A minibinder against a DUF5640 domain-containing protein from Bacteroides thetaiotaomicron

The target had this sequence: MSNSIGGCSSDDDDWMDLDSKHLVGTWSTGTEGTHKYLKFENDGTGYYALLNGASFLTNYLFTYEISGDNINIEITYSDDGNKLKGQKKVWECLFSKDILKIKNGSEDGTYKRVE

The starting binder, 91 residues long, had this one: MSKEELERELKEIIEEFIRELKKAGASILKGIIIGIRDVALHNPELFTEELVEYLINKAKYLAKNSKEYGVDKKVFERIAKKLEKLLKRAQ

The predicted pose of the binder on its target:
Amino acid sequence: MSNSIGGCSSDDDDWMDLDSKHLVGTWSTGTEGTHKYLKFENDGTGYYALLNGASFLTNYLFTYEISGDNINIEITYSDDGNKLKGQKKVWECLFSKDILKIKNGSEDGTYKRVE
Amino acid sequence: MSKEELERELKEIIEEFIRELKKAGASILKGIIIGIRDVALHNPELFTEELVEYLINKAKYLAKNSKEYGVDKKVFERIAKKLEKLLKRAQ
């Protein structure tokens, strides 16, 4: 009942501003069942993979830029005969040193840093 | 062959694949193979016959289209043969 005076506890969470230096690396939602991977490179490129078990369902390359709490991407190559090439997406995020939460789109999920 | 042997040998061939793509310069397939390598390093259960088959197909495609991708045809024919031999031992 007393939380209203100091603001919400969610305002005091460990979330931080997106920045490219800390975003660079590899992120995963897990390793079992349906699971997702993101890799961001320091040259503004990245890689996404969606798997079920050991099978790749989708994987693609993209360019990205950060705009506030969003990551804006354009797919540059997809491993399905380039069916996804040219698609643009906006990922709305919550971000910390070890957690990247993407709130929307088919790439949504809670990703943990793996490198 | 054991899972550990498959993982070790497949890692070596993947690293050779990446090195040869890097020598060829700006091949778009380099990004995909690096991405797959990095995912598999995080999740070793992905070092499977399915991944070997995928890489065989990519190596053969690169050899067949070597001029378009700026790669050495003989190098990727050799990589495909290494992967085919690994697949037979894993089966």
């Amino acid at each position: 009942m007393s939380n209203s005076i100091g603001g919400c506890s969610s305002d005091d969470d460990d979330w931080m501003d997106l920045d490219s230096k800390h975003l660079v690396g590899t992120w995963s939602t897990g390793t079992e069942g349906t699971h997702k991977y993101l890799k961001f490179e320091n040259d503004g490129t990245g890689y996404y993979a969606l798997l079920n078990g050991a099978s790749f369902l989708t994987n693609y390359l993209f360019t990205y830029e950060i705009s506030g709490d969003n990551i804006n991407i354009e797919i540059t190559y997809s491993d399905d005969g380039n069916k996804l090439k040219g698609q643009k997406k906006v990922w709305e995020c919550l971000f910390s040193k070890d957690i990247l939460k993407i709130k929307n789109g088919s790439e949504d999920g809670t990703y943990k840093r793996v490198e | 062959m054991s899972k550990e042997e498959l993982e070790r040998e497949l890692k070596e061939i993947i690293e050779e694949f990446i090195r040869e793509l890097k020598k060829a310069g700006a091949s778009i397939l380099k990004g995909i193979i690096i991405g797959i390598r990095d995912v598999a390093l995080h999740n070793p259960e992905l070092f499977t016959e399915e991944l070997v088959e995928y890489l065989i197909n990519k190596a053969k495609y690169l050899a067949k289209n070597s001029k378009e991708y700026g790669v050495d045809k003989k190098v990727f024919e050799r990589i495909a043969k290494k992967l085919e031999k690994l697949l037979k031992r894993a089966q």

The site lay mostly on the target's strands, where Tyr37, Tyr47, Leu51, Phe56, Leu61 and Tyr77 offered greasy and aromatic surface, with Lys39 and Asp79 supplying charge. The binder met it with its second and third helices and the loop between them. Nothing here was measured: every structure and every outcome was computed.

The first candidate was N43D+L46D, in that loop. Asn43 had touched the target's Thr31 and hydrogen-bonded to its Tyr37, while Leu46 had rested on its Leu51 and Ala54. What the pair produced was much weaker predicted binding. Asp43 bonded to the target's His35 instead, and Asp46 only grazed Ala54. Putting charge where a leucine had covered nonpolar surface was probably costly.

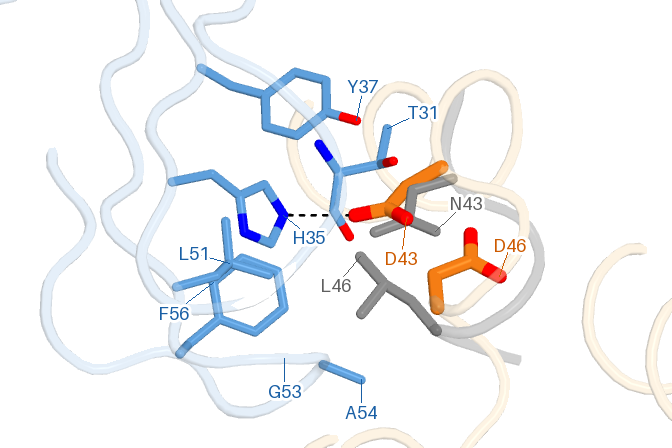
N43D+L46D near the target's Thr31, His35, Tyr37, Leu51 and Ala54, with old side chains gray, new ones orange and target residues blue. In every panel, a dashed line is a polar contact in that particular model; the text goes by what most predictions agree on, which may be fewer bonds.

G35Y+H42V changed the second helix, where Gly35 had brushed the target's Tyr47 and His42 had leaned on its Val114. With these in place, the modelled target was engaged far worse than by the incumbent, still the starting design. Tyr35 reached the target's Lys39, Tyr47 and Leu61 and hydrogen-bonded to Glu41, but Val42 lost Val114, and the binder's Val39 left the target's Phe56. The bulky ring may have propped the helix away.

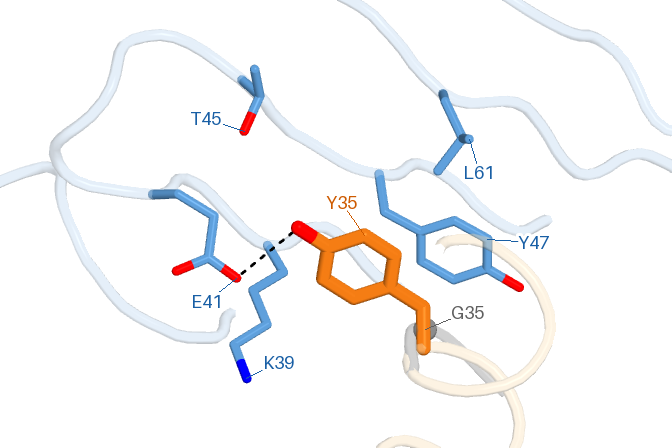
G35Y with the target's Lys39, Glu41, Tyr47 and Leu61.

Next came D38W+V39I. Asp38 had formed a salt bridge with the target's Lys39, and the binder's Val39 had sat against the target's Tyr37, Leu51 and Phe56. This variant was expected to bind far less tightly than the incumbent. No reliable pose emerged, so a lost charge pair and added bulk were only suspects.

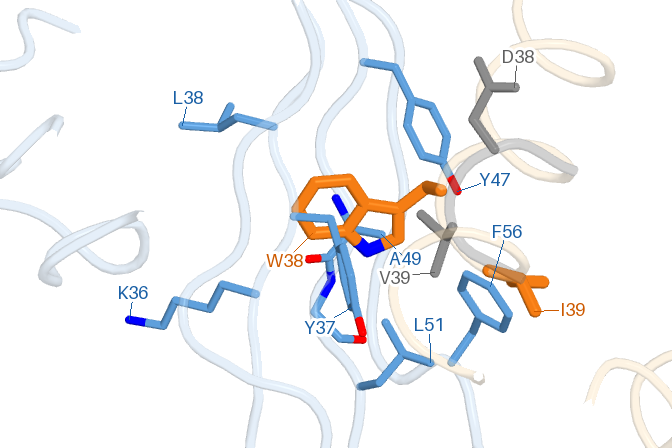
D38W+V39I laid onto the earlier design's pose, near the target's Tyr37, Tyr47, Leu51 and Phe56.

I32V+Y54V shrank two side chains. Ile32 had touched the target's Leu61, Tyr77 and Asp79, and Tyr54, on the third helix, had hydrogen-bonded to that aspartate. Predicted binding stayed about level, and the incumbent remained. Val32 kept Leu61 and Tyr77, while Val54 made no lasting contact, suggesting that these links to Asp79 had contributed little.

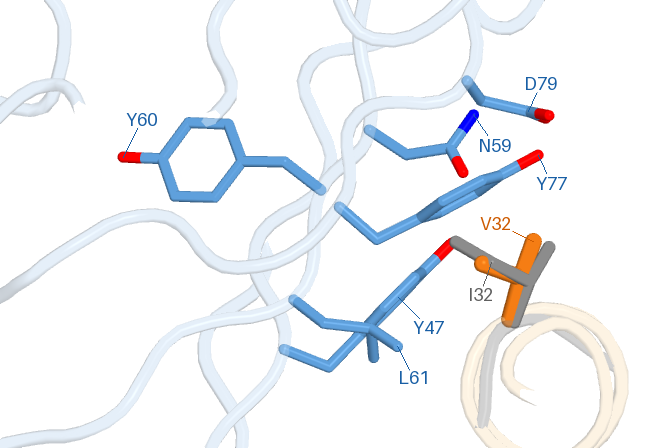
I32V with the target's Leu61, Tyr77 and Asp79.

In I34V+I36F, Ile34 had barely reached the target's Lys39, and Ile36 had lain against its Phe56. Applied to this binder, the pair was predicted to be detrimental to binding. Both new residues kept the same partners, so the contacts did not explain the loss.

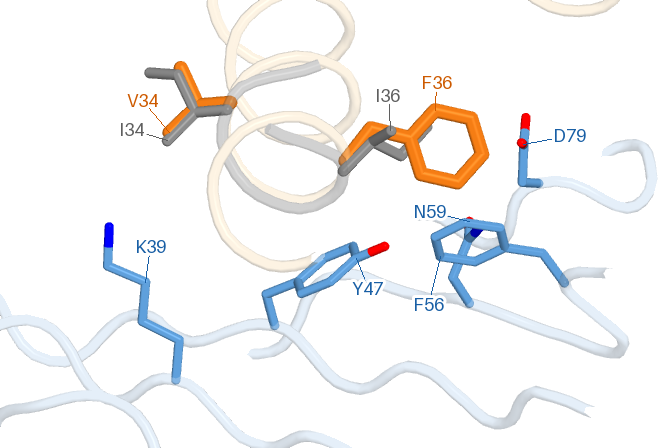
I34V+I36F with the target's Lys39 and Phe56.

T48D+E50Y replaced a loop threonine that had skimmed the target's Ala54 and a third-helix glutamate that had hydrogen-bonded to its Ser55. The result was weaker computed binding. Asp48 still skimmed Ala54, but Tyr50 only brushed Ala54 and Ser55, and the binder's Asn43 lost its bond to the target's Tyr37. The ring seemed a poor substitute for a flexible hydrogen-bond acceptor.

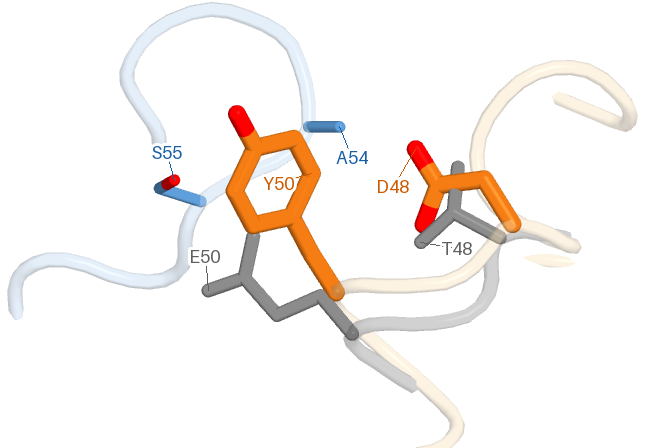
T48D+E50Y beside the target's Ala54 and Ser55.

I36L+K58A altered the isoleucine on the target's Phe56 and a third-helix lysine that had formed a salt bridge with its Asp79. With these substitutions, the target was predicted to be held far worse than by the incumbent. Leu36 still met Phe56, while Ala58 had no steady partner. Either the lost bridge or the altered shape at 36 could have mattered.

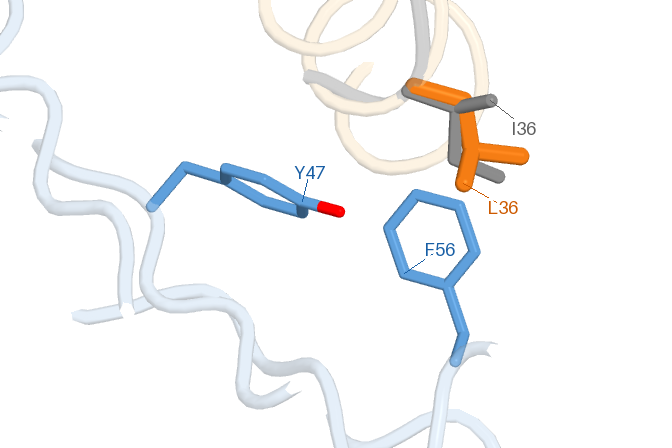
I36L with the target's Tyr47 and Phe56.

I28D+K58Q changed the same lysine along with Ile28, which had lain on the target's Leu61 and Tyr77. This variant was expected to bind more tightly, and it became the incumbent. Asp28 kept only Tyr77, and Gln58 made no steady contact. Those losses did not explain the gain, but they suggested that the bridge to Asp79 was dispensable, turning suspicion for the previous result toward Leu36.

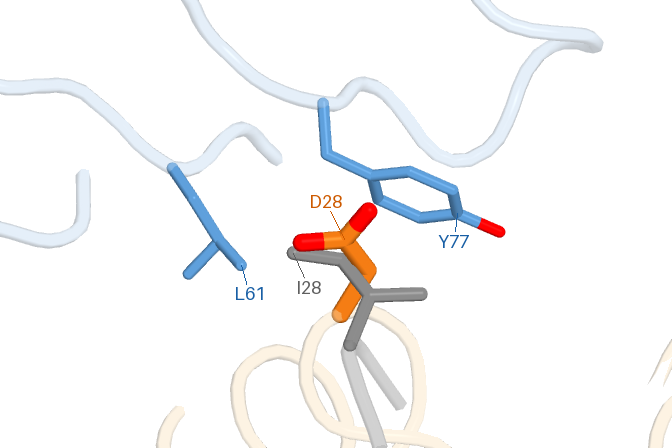
I28D with the target's Leu61 and Tyr77.

I32F+G35N followed. In the incumbent, Ile32 had touched the target's Asn59, Tyr60, Leu61 and Tyr77, and Gly35 had scarcely met its Tyr47. Predicted binding went up, and both substitutions were carried forward. Phe32 spanned the target's Tyr47, Asn59, Leu61, Tyr77 and Asp79, while the binder's Asn35 and Val39 both settled against Tyr47. Together they probably filled spare room around that ring, with asparagine fitting where tyrosine may have been too large.

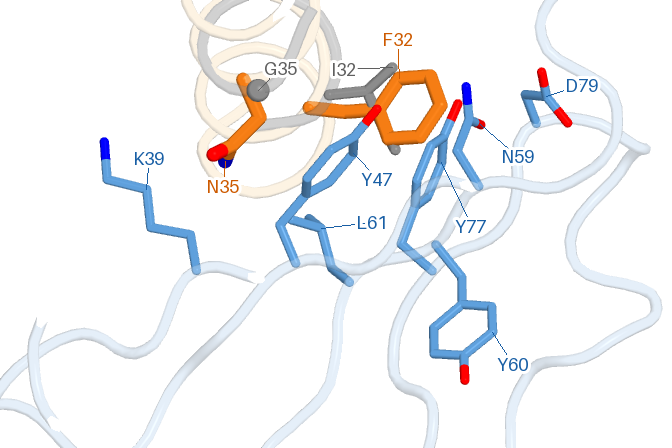
I32F+G35N with the target's Tyr47, Asn59, Leu61, Tyr77 and Asp79.

In V39W+Y61K, the binder's Val39 had nestled among the target's Tyr37, Tyr47, Leu51 and Phe56, and its Tyr61 had grazed the target's Gly81. The pair was predicted to harm binding. Trp39 reached toward the target's Ser28, Thr31 and His35, leaving Tyr47 and Phe56, and the binder's Asn43 lost a hydrogen bond to the Thr31 backbone. Although Lys61 bonded to the target's Asp79 backbone, the tryptophan seemed too large for the hollow.

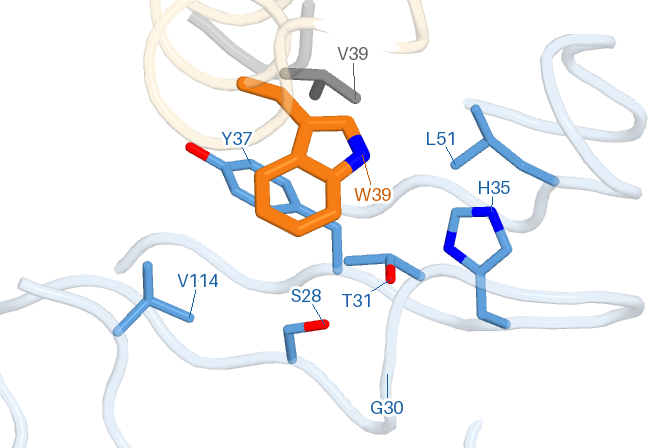
V39W with the target's Ser28, Thr31, His35, Tyr37 and Leu51.

T48D+E50L returned to Thr48, at the fringe of the target's Ala54, and Glu50, which had rested on Ala54 and bonded to Ser55. What this produced was weaker modelled binding. Asp48 stayed peripheral, and Leu50 kept Ala54 but could not hydrogen-bond to the serine. That loss was a plausible cause, though Asp48 again shared the suspicion.

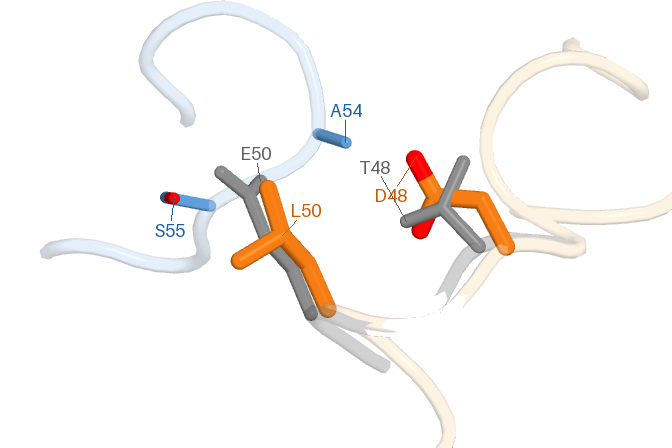
T48D+E50L beside the target's Ala54 and Ser55.

E50Y+Q58N replaced the same glutamate and a glutamine that had at most brushed the target's Asp79. With both in place, predicted engagement was far worse than the incumbent's. The model found no dependable pose. Losing the bond to Ser55 may have contributed, as may asparagine's poor fit in helices.

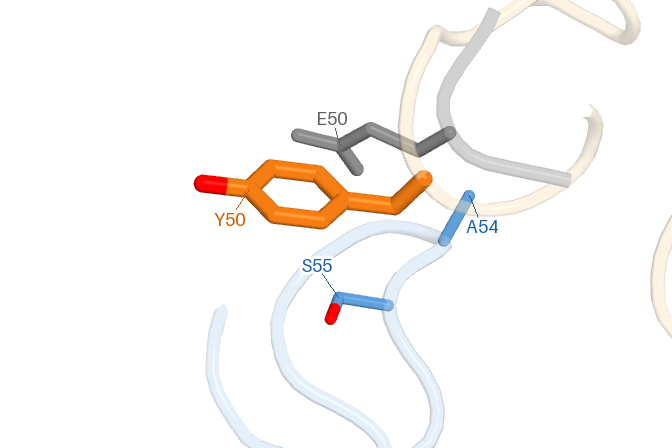
E50Y beside the target's Ala54 and Ser55.

D28N+V39I changed the aspartate on the target's Tyr77 and the valine in the hollow. This variant was expected to bind less tightly than the incumbent. Asn28 only grazed the target's Leu61, and Ile39 kept its Tyr37 and Tyr47 but lost Leu51 and Phe56. Extra bulk on a side chain branched next to the backbone perhaps pointed the wrong way.

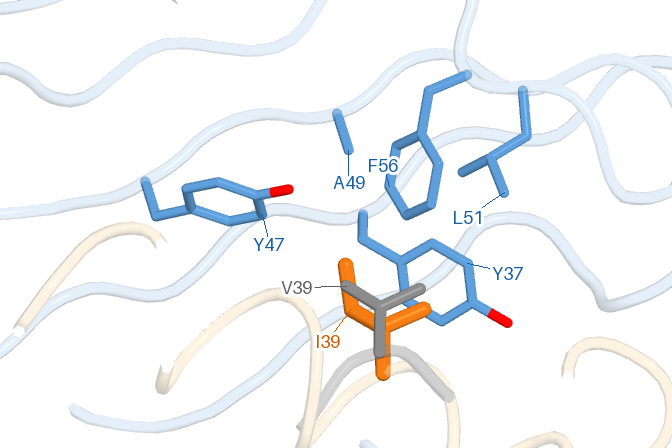
V39I with the target's Tyr37, Tyr47, Leu51 and Phe56.

F32Y+E50D added a hydroxyl to the ring lying across the target's Tyr47, Leu61 and Tyr77, and shortened the glutamate bonded to its Ser55. Computed binding fell steeply. Tyr32 kept its neighbors and hydrogen-bonded to the target's Asn59, but Asp50 barely reached Ser55, and the binder's Asp28 left Tyr77. Aspartate was probably too short, and the hydroxyl may have disturbed the packing.

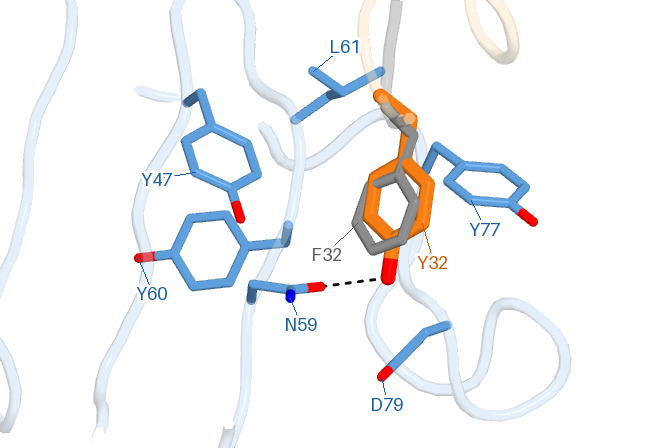
F32Y with the target's Tyr47, Asn59, Leu61, Tyr77 and Asp79.

In G31S+V39L, Gly31 had hardly touched the target's Leu61, while Val39 had occupied the hollow by its Tyr37, Tyr47, Leu51 and Phe56. The pair was predicted to benefit binding, and this candidate became the incumbent. Ser31 rested on Leu61. Leu39 gave up Tyr47 but, unlike isoleucine, held Tyr37, Leu51 and Phe56, and the binder's Tyr54 joined it on Phe56. Branching farther from the backbone may have suited the hollow, though the serine could equally have helped.

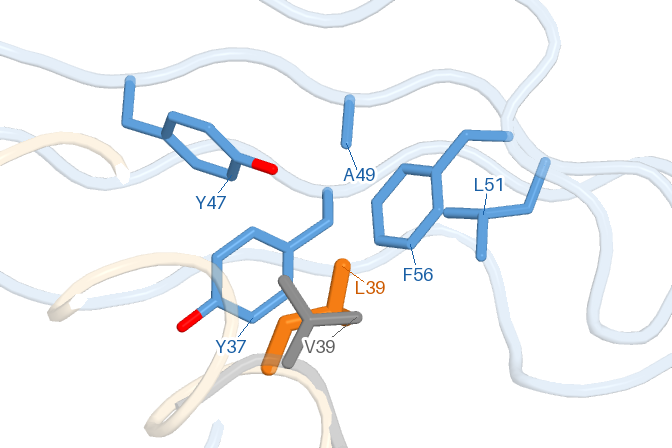
V39L with the target's Tyr37, Tyr47, Leu51 and Phe56.

L39F+N43Q enlarged that leucine, which had touched the target's Tyr37, Leu51 and Phe56, and the asparagine bonded to its Thr31 backbone. The outcome was much weaker predicted binding. Phe39 kept the same partners, but Gln43 lost the bond, the binder's Ser31 left the target's Leu61, and its Leu46 left the target's Leu51. The larger side chains probably shifted the binder on the site.

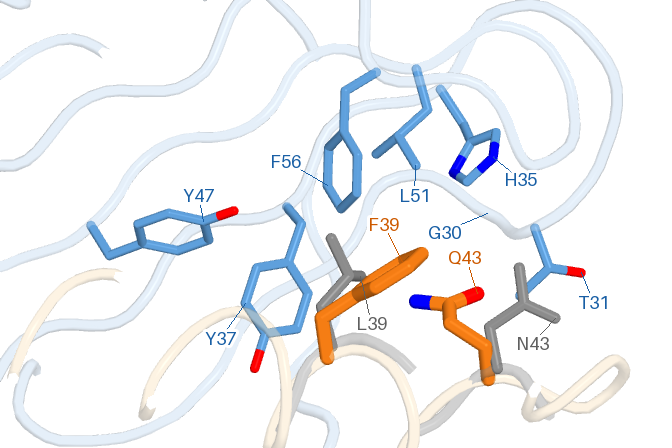
L39F+N43Q with the target's Thr31, Tyr37, Leu51 and Phe56.

L29D+F32P replaced a leucine on the target's Tyr77 and the phenylalanine spanning its Tyr47 to Asp79 patch. With these in place, the modelled target was engaged far worse than by the incumbent. Asp29 lay near the like charge of the target's Asp43, Pro32 kept only Leu61 and Tyr77, and the binder's Asp28 and Ser31 lost their contacts. Repulsion and a proline-distorted helix were both likely reasons.

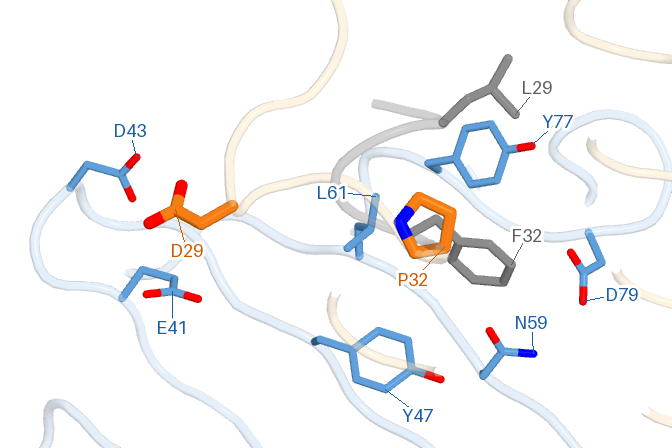
L29D+F32P with the target's Asp43, Tyr47, Leu61 and Tyr77.

The best design overall carried I28D+G31S+I32F+G35N+V39L+K58Q. It was predicted to bind far better than the start, with a confidently modelled interface, and its sequence was: MSKEELERELKEIIEEFIRELKKAGASDLKSFIINIRDLALHNPELFTEELVEYLINQAKYLAKNSKEYGVDKKVFERIAKKLEKLLKRAQ

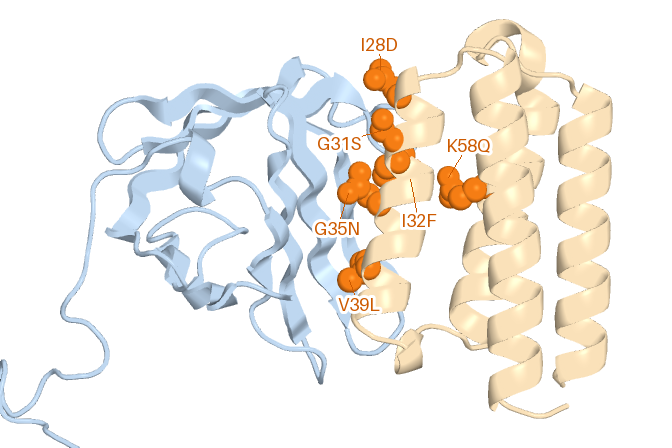
The whole final complex, with the target pale blue, the binder pale orange and side chains that differ from the start as orange spheres.

Because substitutions came in pairs, the lessons for single positions remained inferences. The predictions favored a second helix that covered the target's nonpolar surface closely: phenylalanine at binder position 32 across Tyr47, Leu61 and Tyr77, leucine at 39 among Tyr37, Leu51 and Phe56, and isoleucine at 36 on Phe56. Around these they favored the binder's modest Ser31 and Asn35, its Asp28 and Leu29 on the target's Tyr77, and its Leu46 on the target's Leu51.

At the edges, the predictions favored polar side chains of the right length: the binder's Asp38 for the target's Lys39, Asn43 for the Thr31 backbone, and Glu50 for Ser55. A salt bridge to the target's Asp79 appeared optional. They counseled against large rings at binder positions 35, 38 and 39, isoleucine at 39, proline or tyrosine at 32, acids at 29 and 46, and every replacement tried at 36, 43 and 50.